Design review of a minibinder against phosphoenolpyruvate--glycerone phosphotransferase

Target sequence: MTDYGIVIVSHQKDVAKGIVALIREVAKDVAITYVGGTEDGGIGTSFEQVAAAISQNPKDKLLAFFDLGSAKMNLEIAIEMSDKQVELMLVPILEGSYTAAALLQANAAIDMIESELSEMTLNK

Starting binder sequence: SRRAELEEMIKQAPRDLGEELKAIVERAEREGLSFGEEKALFSAAFRGFFKEFYRLADELAQQ

All structures and outcomes described here are model predictions, not experimental results.

K22E+V25P, made on the starting design, is predicted to be strongly deleterious. Both positions lie in the binder's first helix. E22 keeps the contact that K22 makes with target A106, but where V25 rests against target A106 and A108, P25 only grazes A106. Binder K39 also loses its hydrogen bonds to target S115. Proline probably distorts the helix, though its effect cannot be separated from the charge reversal.

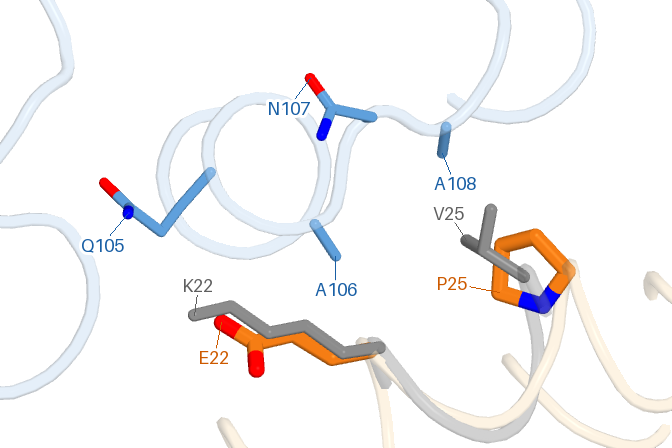
K22E+V25P near target A106 and A108, with old side chains in gray, new ones in orange and target residues in blue. In every panel, a dashed line is a polar contact in that particular model; the text counts only contacts that most of the models share.

The calculation strongly disfavors F46E+F49L. In the parent's second helix, F46 covers target T99, A102 and L103, while F49 lies against target Y98. The mutant cannot be placed reliably, so its contacts are unknown. A charge on that largely nonpolar patch and the loss of an aromatic partner for Y98 are both plausible costs.

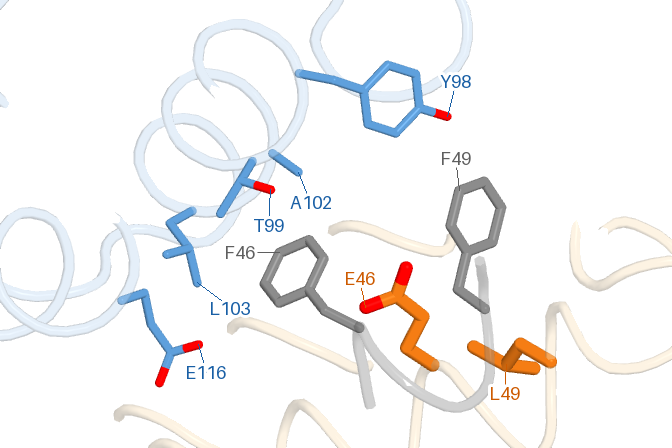
F46E+F49L laid onto the parent's pose, beside target Y98, T99, A102 and L103.

P14I+F35H is expected to hurt badly. Binder P14, in the first helix, meets target E25, and F35, in the second, spreads over target D111, M112 and S115. The model finds no convincing arrangement for the mutant. The smaller, more polar histidine may cover M112 poorly, but the branched isoleucine could also be responsible.

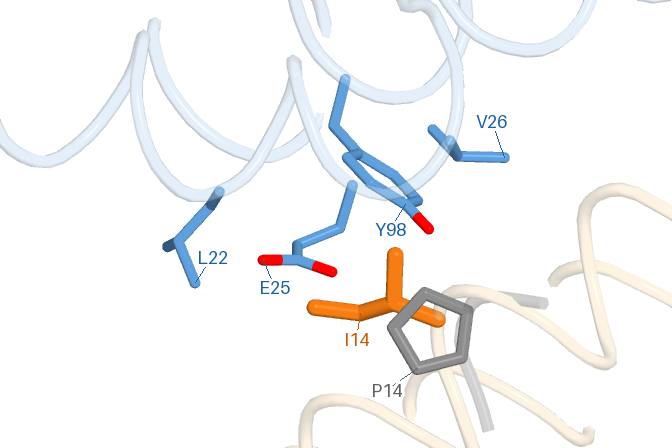
P14I among target L22, E25, V26 and Y98.

S43V+F46S is also predicted to be highly deleterious, and its position on the target is uncertain. Valine lacks the hydroxyl through which binder S43 hydrogen-bonds to target E116, and serine is probably too small and polar to replace F46 over target T99, A102 and L103.

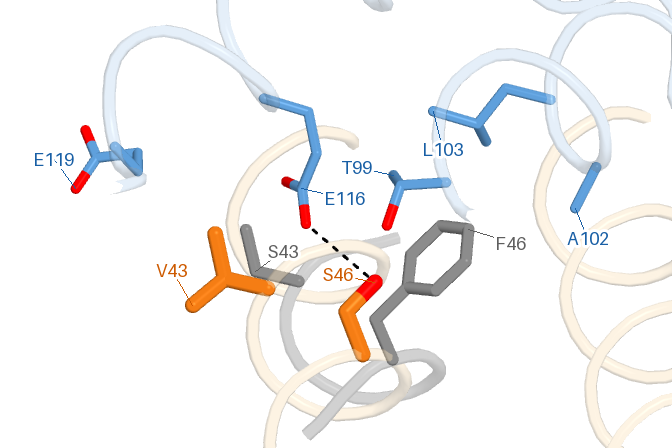
S43V+F46S near target T99, A102, L103 and E116.

P14V+F46M is heavily disfavored by the calculation. Binder V14 keeps the contact with target E25 and adds V26, but M46 retains only target T99, giving up A102 and L103. Binder K39 loses its hydrogen bonds to target S115, and small gains elsewhere do not compensate. Poorer coverage of the nonpolar patch is a likely cause, although neither mutation is tested alone.

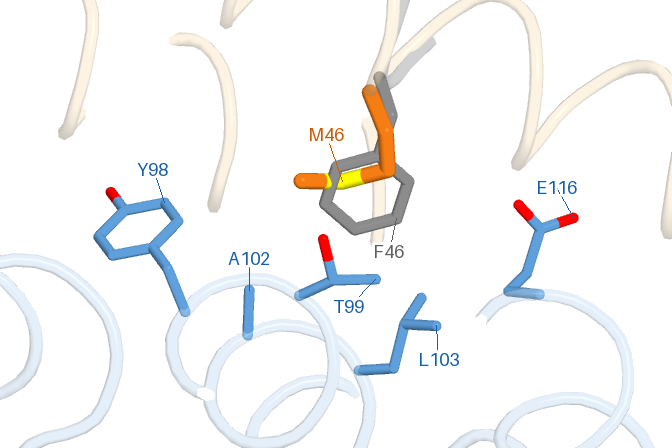
F46M near target T99, A102 and L103.

F42L+F46L is predicted to be beneficial and becomes the parent. Binder F42 touches target L103, A108, M112 and E116, of which L42 keeps L103 and M112. L46 keeps target T99 and L103, trading A102 for E116. The design improves despite these lost contacts and the loss of binder K39's hydrogen bond to the backbone of target S115. Perhaps the smaller leucines fit more comfortably around L103 while keeping it covered, but the credit belongs to the pair.

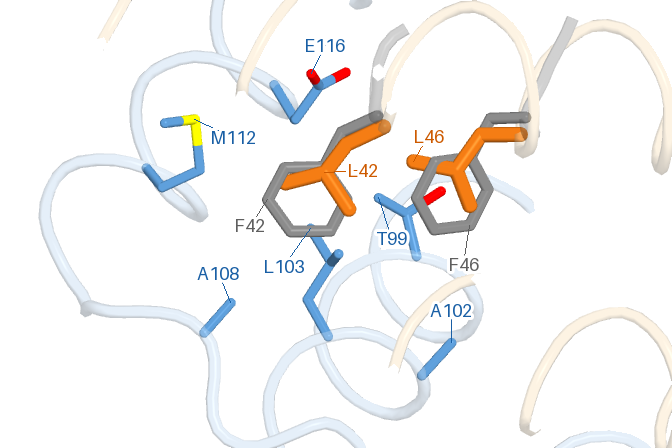
F42L+F46L beside target T99, A102, L103, A108, M112 and E116.

On this new parent, L17R is expected to hurt. L17, in the binder's first helix, lightly touches target V26 and Y98, and arginine only brushes Y98. Hydrogen bonds appear elsewhere, but binder P14, L21 and L46 lose contact with target E25, A102 and L103, respectively. The long, charged side chain seems to unsettle the surrounding packing.

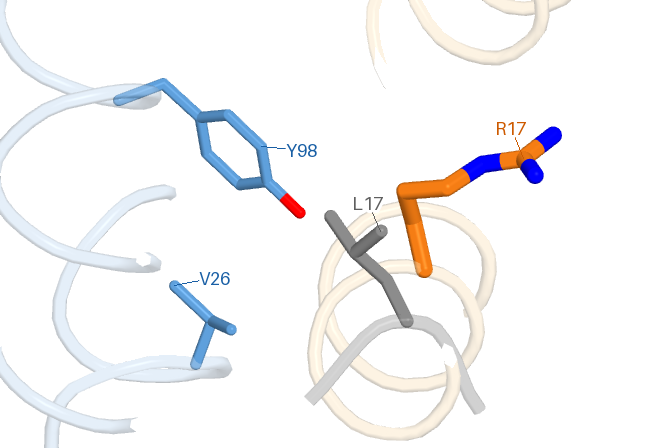
L17R near target V26 and Y98.

The calculation comes out strongly against F35K. The binder's lysine forms a salt bridge with target D111 and still meets M112, but it gives up the phenylalanine's contact with target S115, and binder K39 loses its remaining hydrogen bond to that serine. An ion pair is apparently a poor exchange for a broad nonpolar ring here.

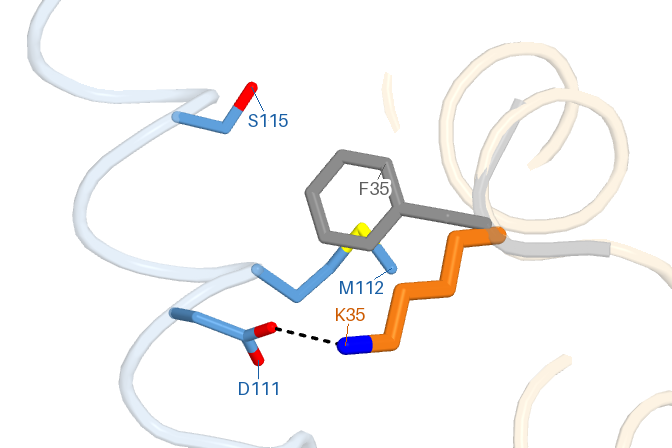
F35K beside target D111, M112 and S115.

F49D+F53R is predicted to be very deleterious. In the parent's second helix, F49 sits against target Y98 and F53 just reaches target L22. The mutant has no dependable placement. Both mutations put charges where rings face hydrophobic side chains, so either could contribute.

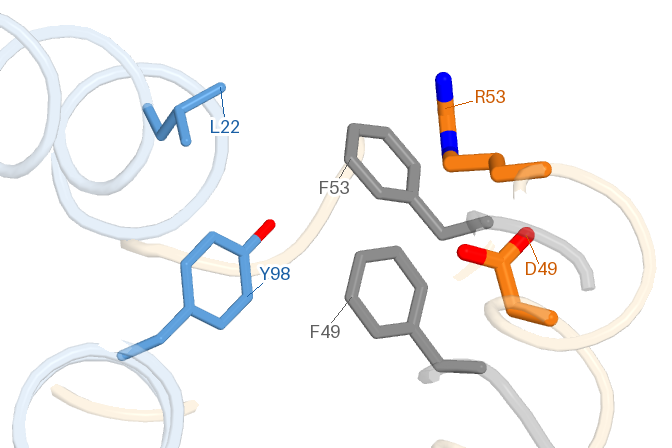
F49D+F53R laid onto the parent's pose, near target L22 and Y98.

R15Q+F50L is expected to do considerable harm. In the binder's first helix, Q15 skims target E25 much as R15 does. In the second, F50 lies against target E95 and Y98, whereas L50 holds no consistent contact, and the hydrogen bond from binder Y54 to target E95 disappears. The structural changes point toward position 50.

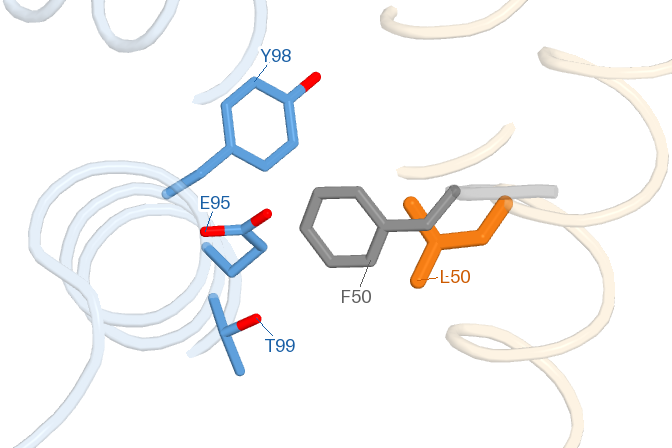
F50L, from the double mutant, near target E95, Y98 and T99.

F50L alone is strongly disfavored as well, so this mutation needs no partner to do the damage. The binder's leucine makes only a faint contact with target E95 and loses Y98, while binder K39 again drops its hydrogen bond to target S115. Leucine probably lacks the reach and flat face that this site calls for.

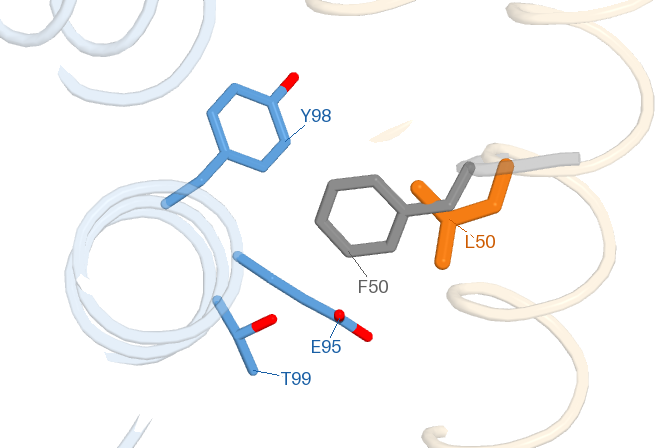
F50L on its own, near target E95, Y98 and T99.

For E38I+F49V, the predicted effect is severely deleterious. E38, in the binder's second helix, leans on target M112, and F49 on target Y98. The mutant's placement is too uncertain to read contacts from. Valine may be too short to reach Y98, and both new residues branch close to the backbone, which suits a helix less well.

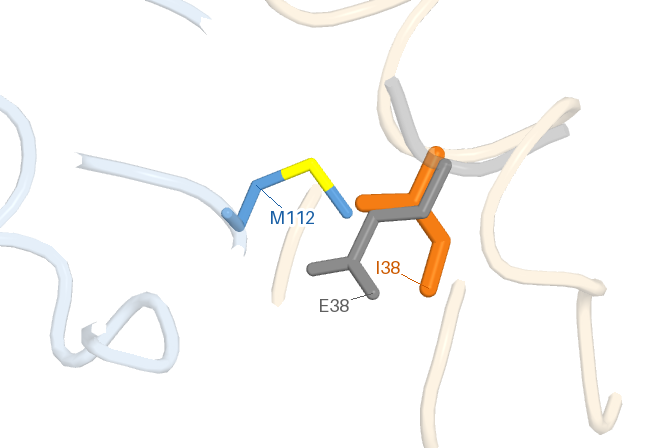
E38I beside target M112.

E29D+F35T is expected to hurt substantially. Position 29, in the binder's first helix, makes no lasting target contact with either side chain. T35 only grazes target M112, abandoning D111 and S115, and binder K39 loses its hydrogen bond to S115. Together with F35K, this suggests that the ring matters, although a contribution from E29D is not excluded.

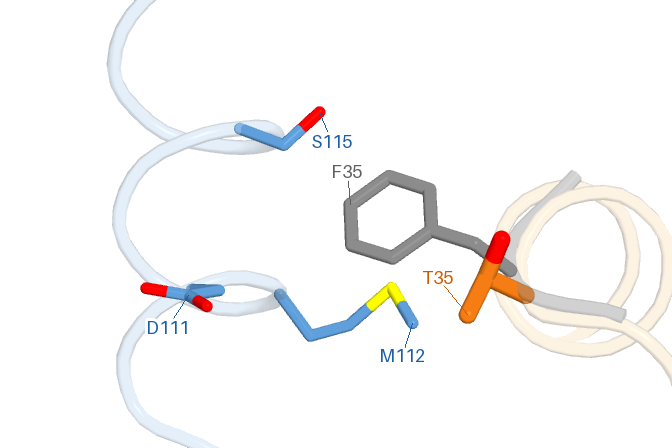
F35T near target D111, M112 and S115.

The calculation disfavors K11F+L21I by a wide margin. Both mutations are in the binder's first helix. F11, like K11, scarcely reaches target E25. L21 spans target A102 and L103, but I21 keeps only A102, and binder L46 also loses L103. New contacts from binder P14 and L17 to target Y98 do not rescue the design. Uncovering L103 may be the cost, though the mutations are not separated.

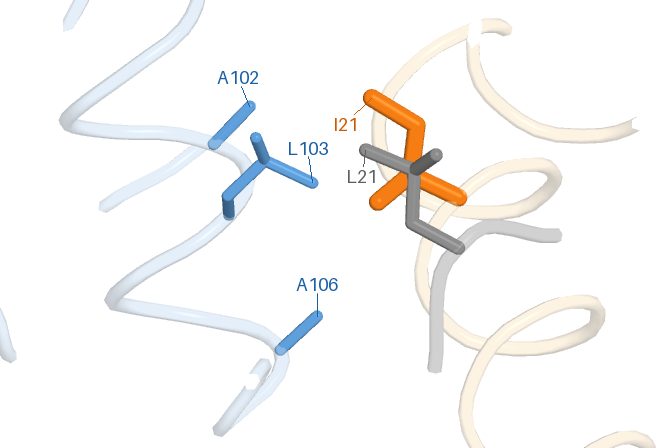
L21I near target A102, L103 and A106.

V25A+F53I is predicted to be deleterious. Binder V25 rests on target A108 in this parent, while the shorter alanine merely brushes A106. I53 loses the light touch of F53 on target L22. Each mutation plausibly removes a little useful packing from an edge of the interface.

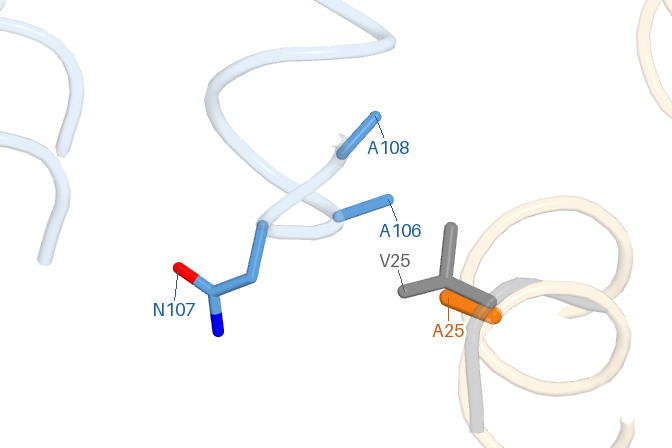
V25A near target A106, N107 and A108.

F49Y is expected to hurt greatly. The binder's tyrosine keeps the ring contact with target Y98 and adds a hydrogen bond to it, so the contacts do not explain the result. One possibility is that the hydroxyl costs more to take out of water than the bond repays.

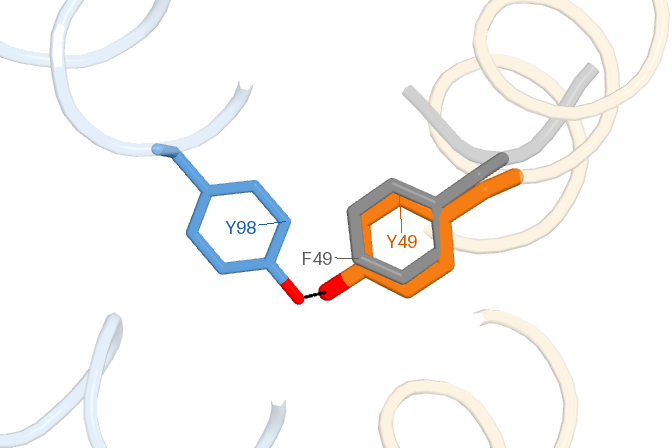
F49Y beside target Y98.

P14A is favored by the calculation and is carried forward with the two leucines. Binder A14 meets target E25 just as proline does, while binder K11 now settles against E25 and F53 against target L22. Alanine restores a backbone NH and suits a helix well, which may let the binder seat better without adding bulk.

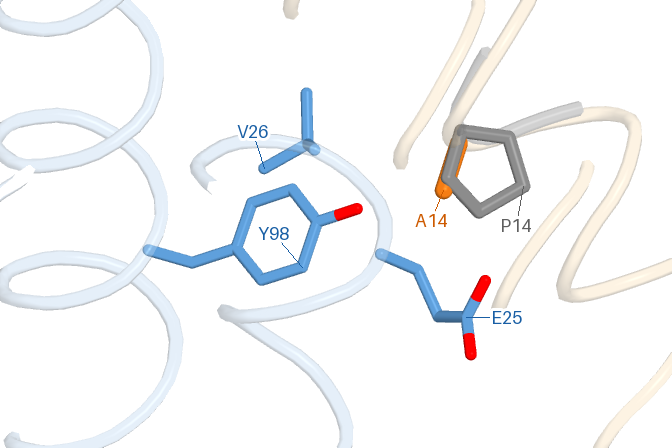
P14A near target E25, V26 and Y98.

K22M, made on that parent, is predicted to be deleterious. Binder K22 has only a glancing contact with target A106, and methionine adds an equally faint one with Q105. Binder L17 shifts from target V26 to Y98 and F53 gains target L94, but L46 loses target L103. The extra hydrophobicity seems to gain little locally while disturbing the central packing.

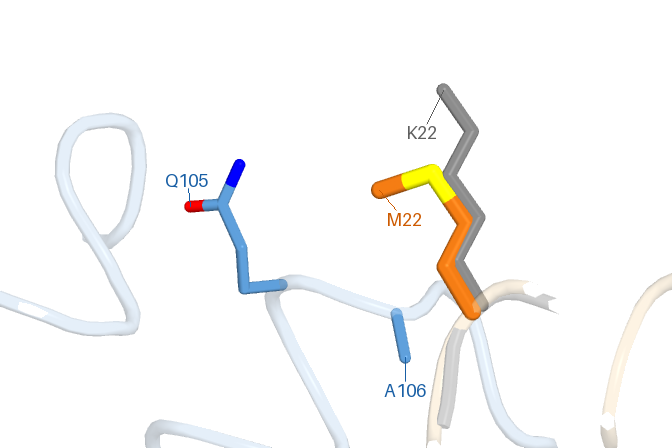
K22M near target Q105 and A106.

The best design is therefore P14A+F42L+F46L, which the calculation strongly favors over the starting binder and places on the target with confidence.

Final binder sequence: SRRAELEEMIKQAARDLGEELKAIVERAEREGLSFGEEKALLSAALRGFFKEFYRLADELAQQ

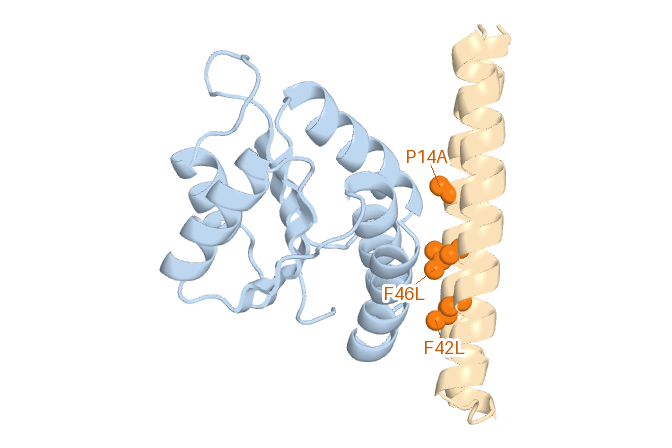
The whole final complex, with the target in pale blue, the binder in pale orange and the side chains that differ from the start as orange spheres.

For this target, the predictions favor a nonpolar center, with binder L21, L42 and L46 gathered around target L103. Several disfavored mutants loosen that cluster. On either side they favor phenylalanine: binder F35 over target D111, M112 and S115, F49 against target Y98, and F50 against target E95 and Y98. At the edges, the best design has a small, helix-friendly alanine at binder position 14 and nonpolar L17, V25 and F53 against target V26, A108 and L22, respectively.

Polar binder residues answer the target's glutamates, with salt bridges from R15 to E25 and from K39 to E116 and E119, and hydrogen bonds from S43 to E116 and from Y54 to E95. None of these binder residues is mutated alone, so their individual value is uncertain. The predictions argue against a positive charge at binder position 17 or 35, methionine at 22, an added hydroxyl at 49 and leucine at 50. In these models, a new salt bridge or hydrogen bond does not make up for replacing a well-fitted nonpolar side chain.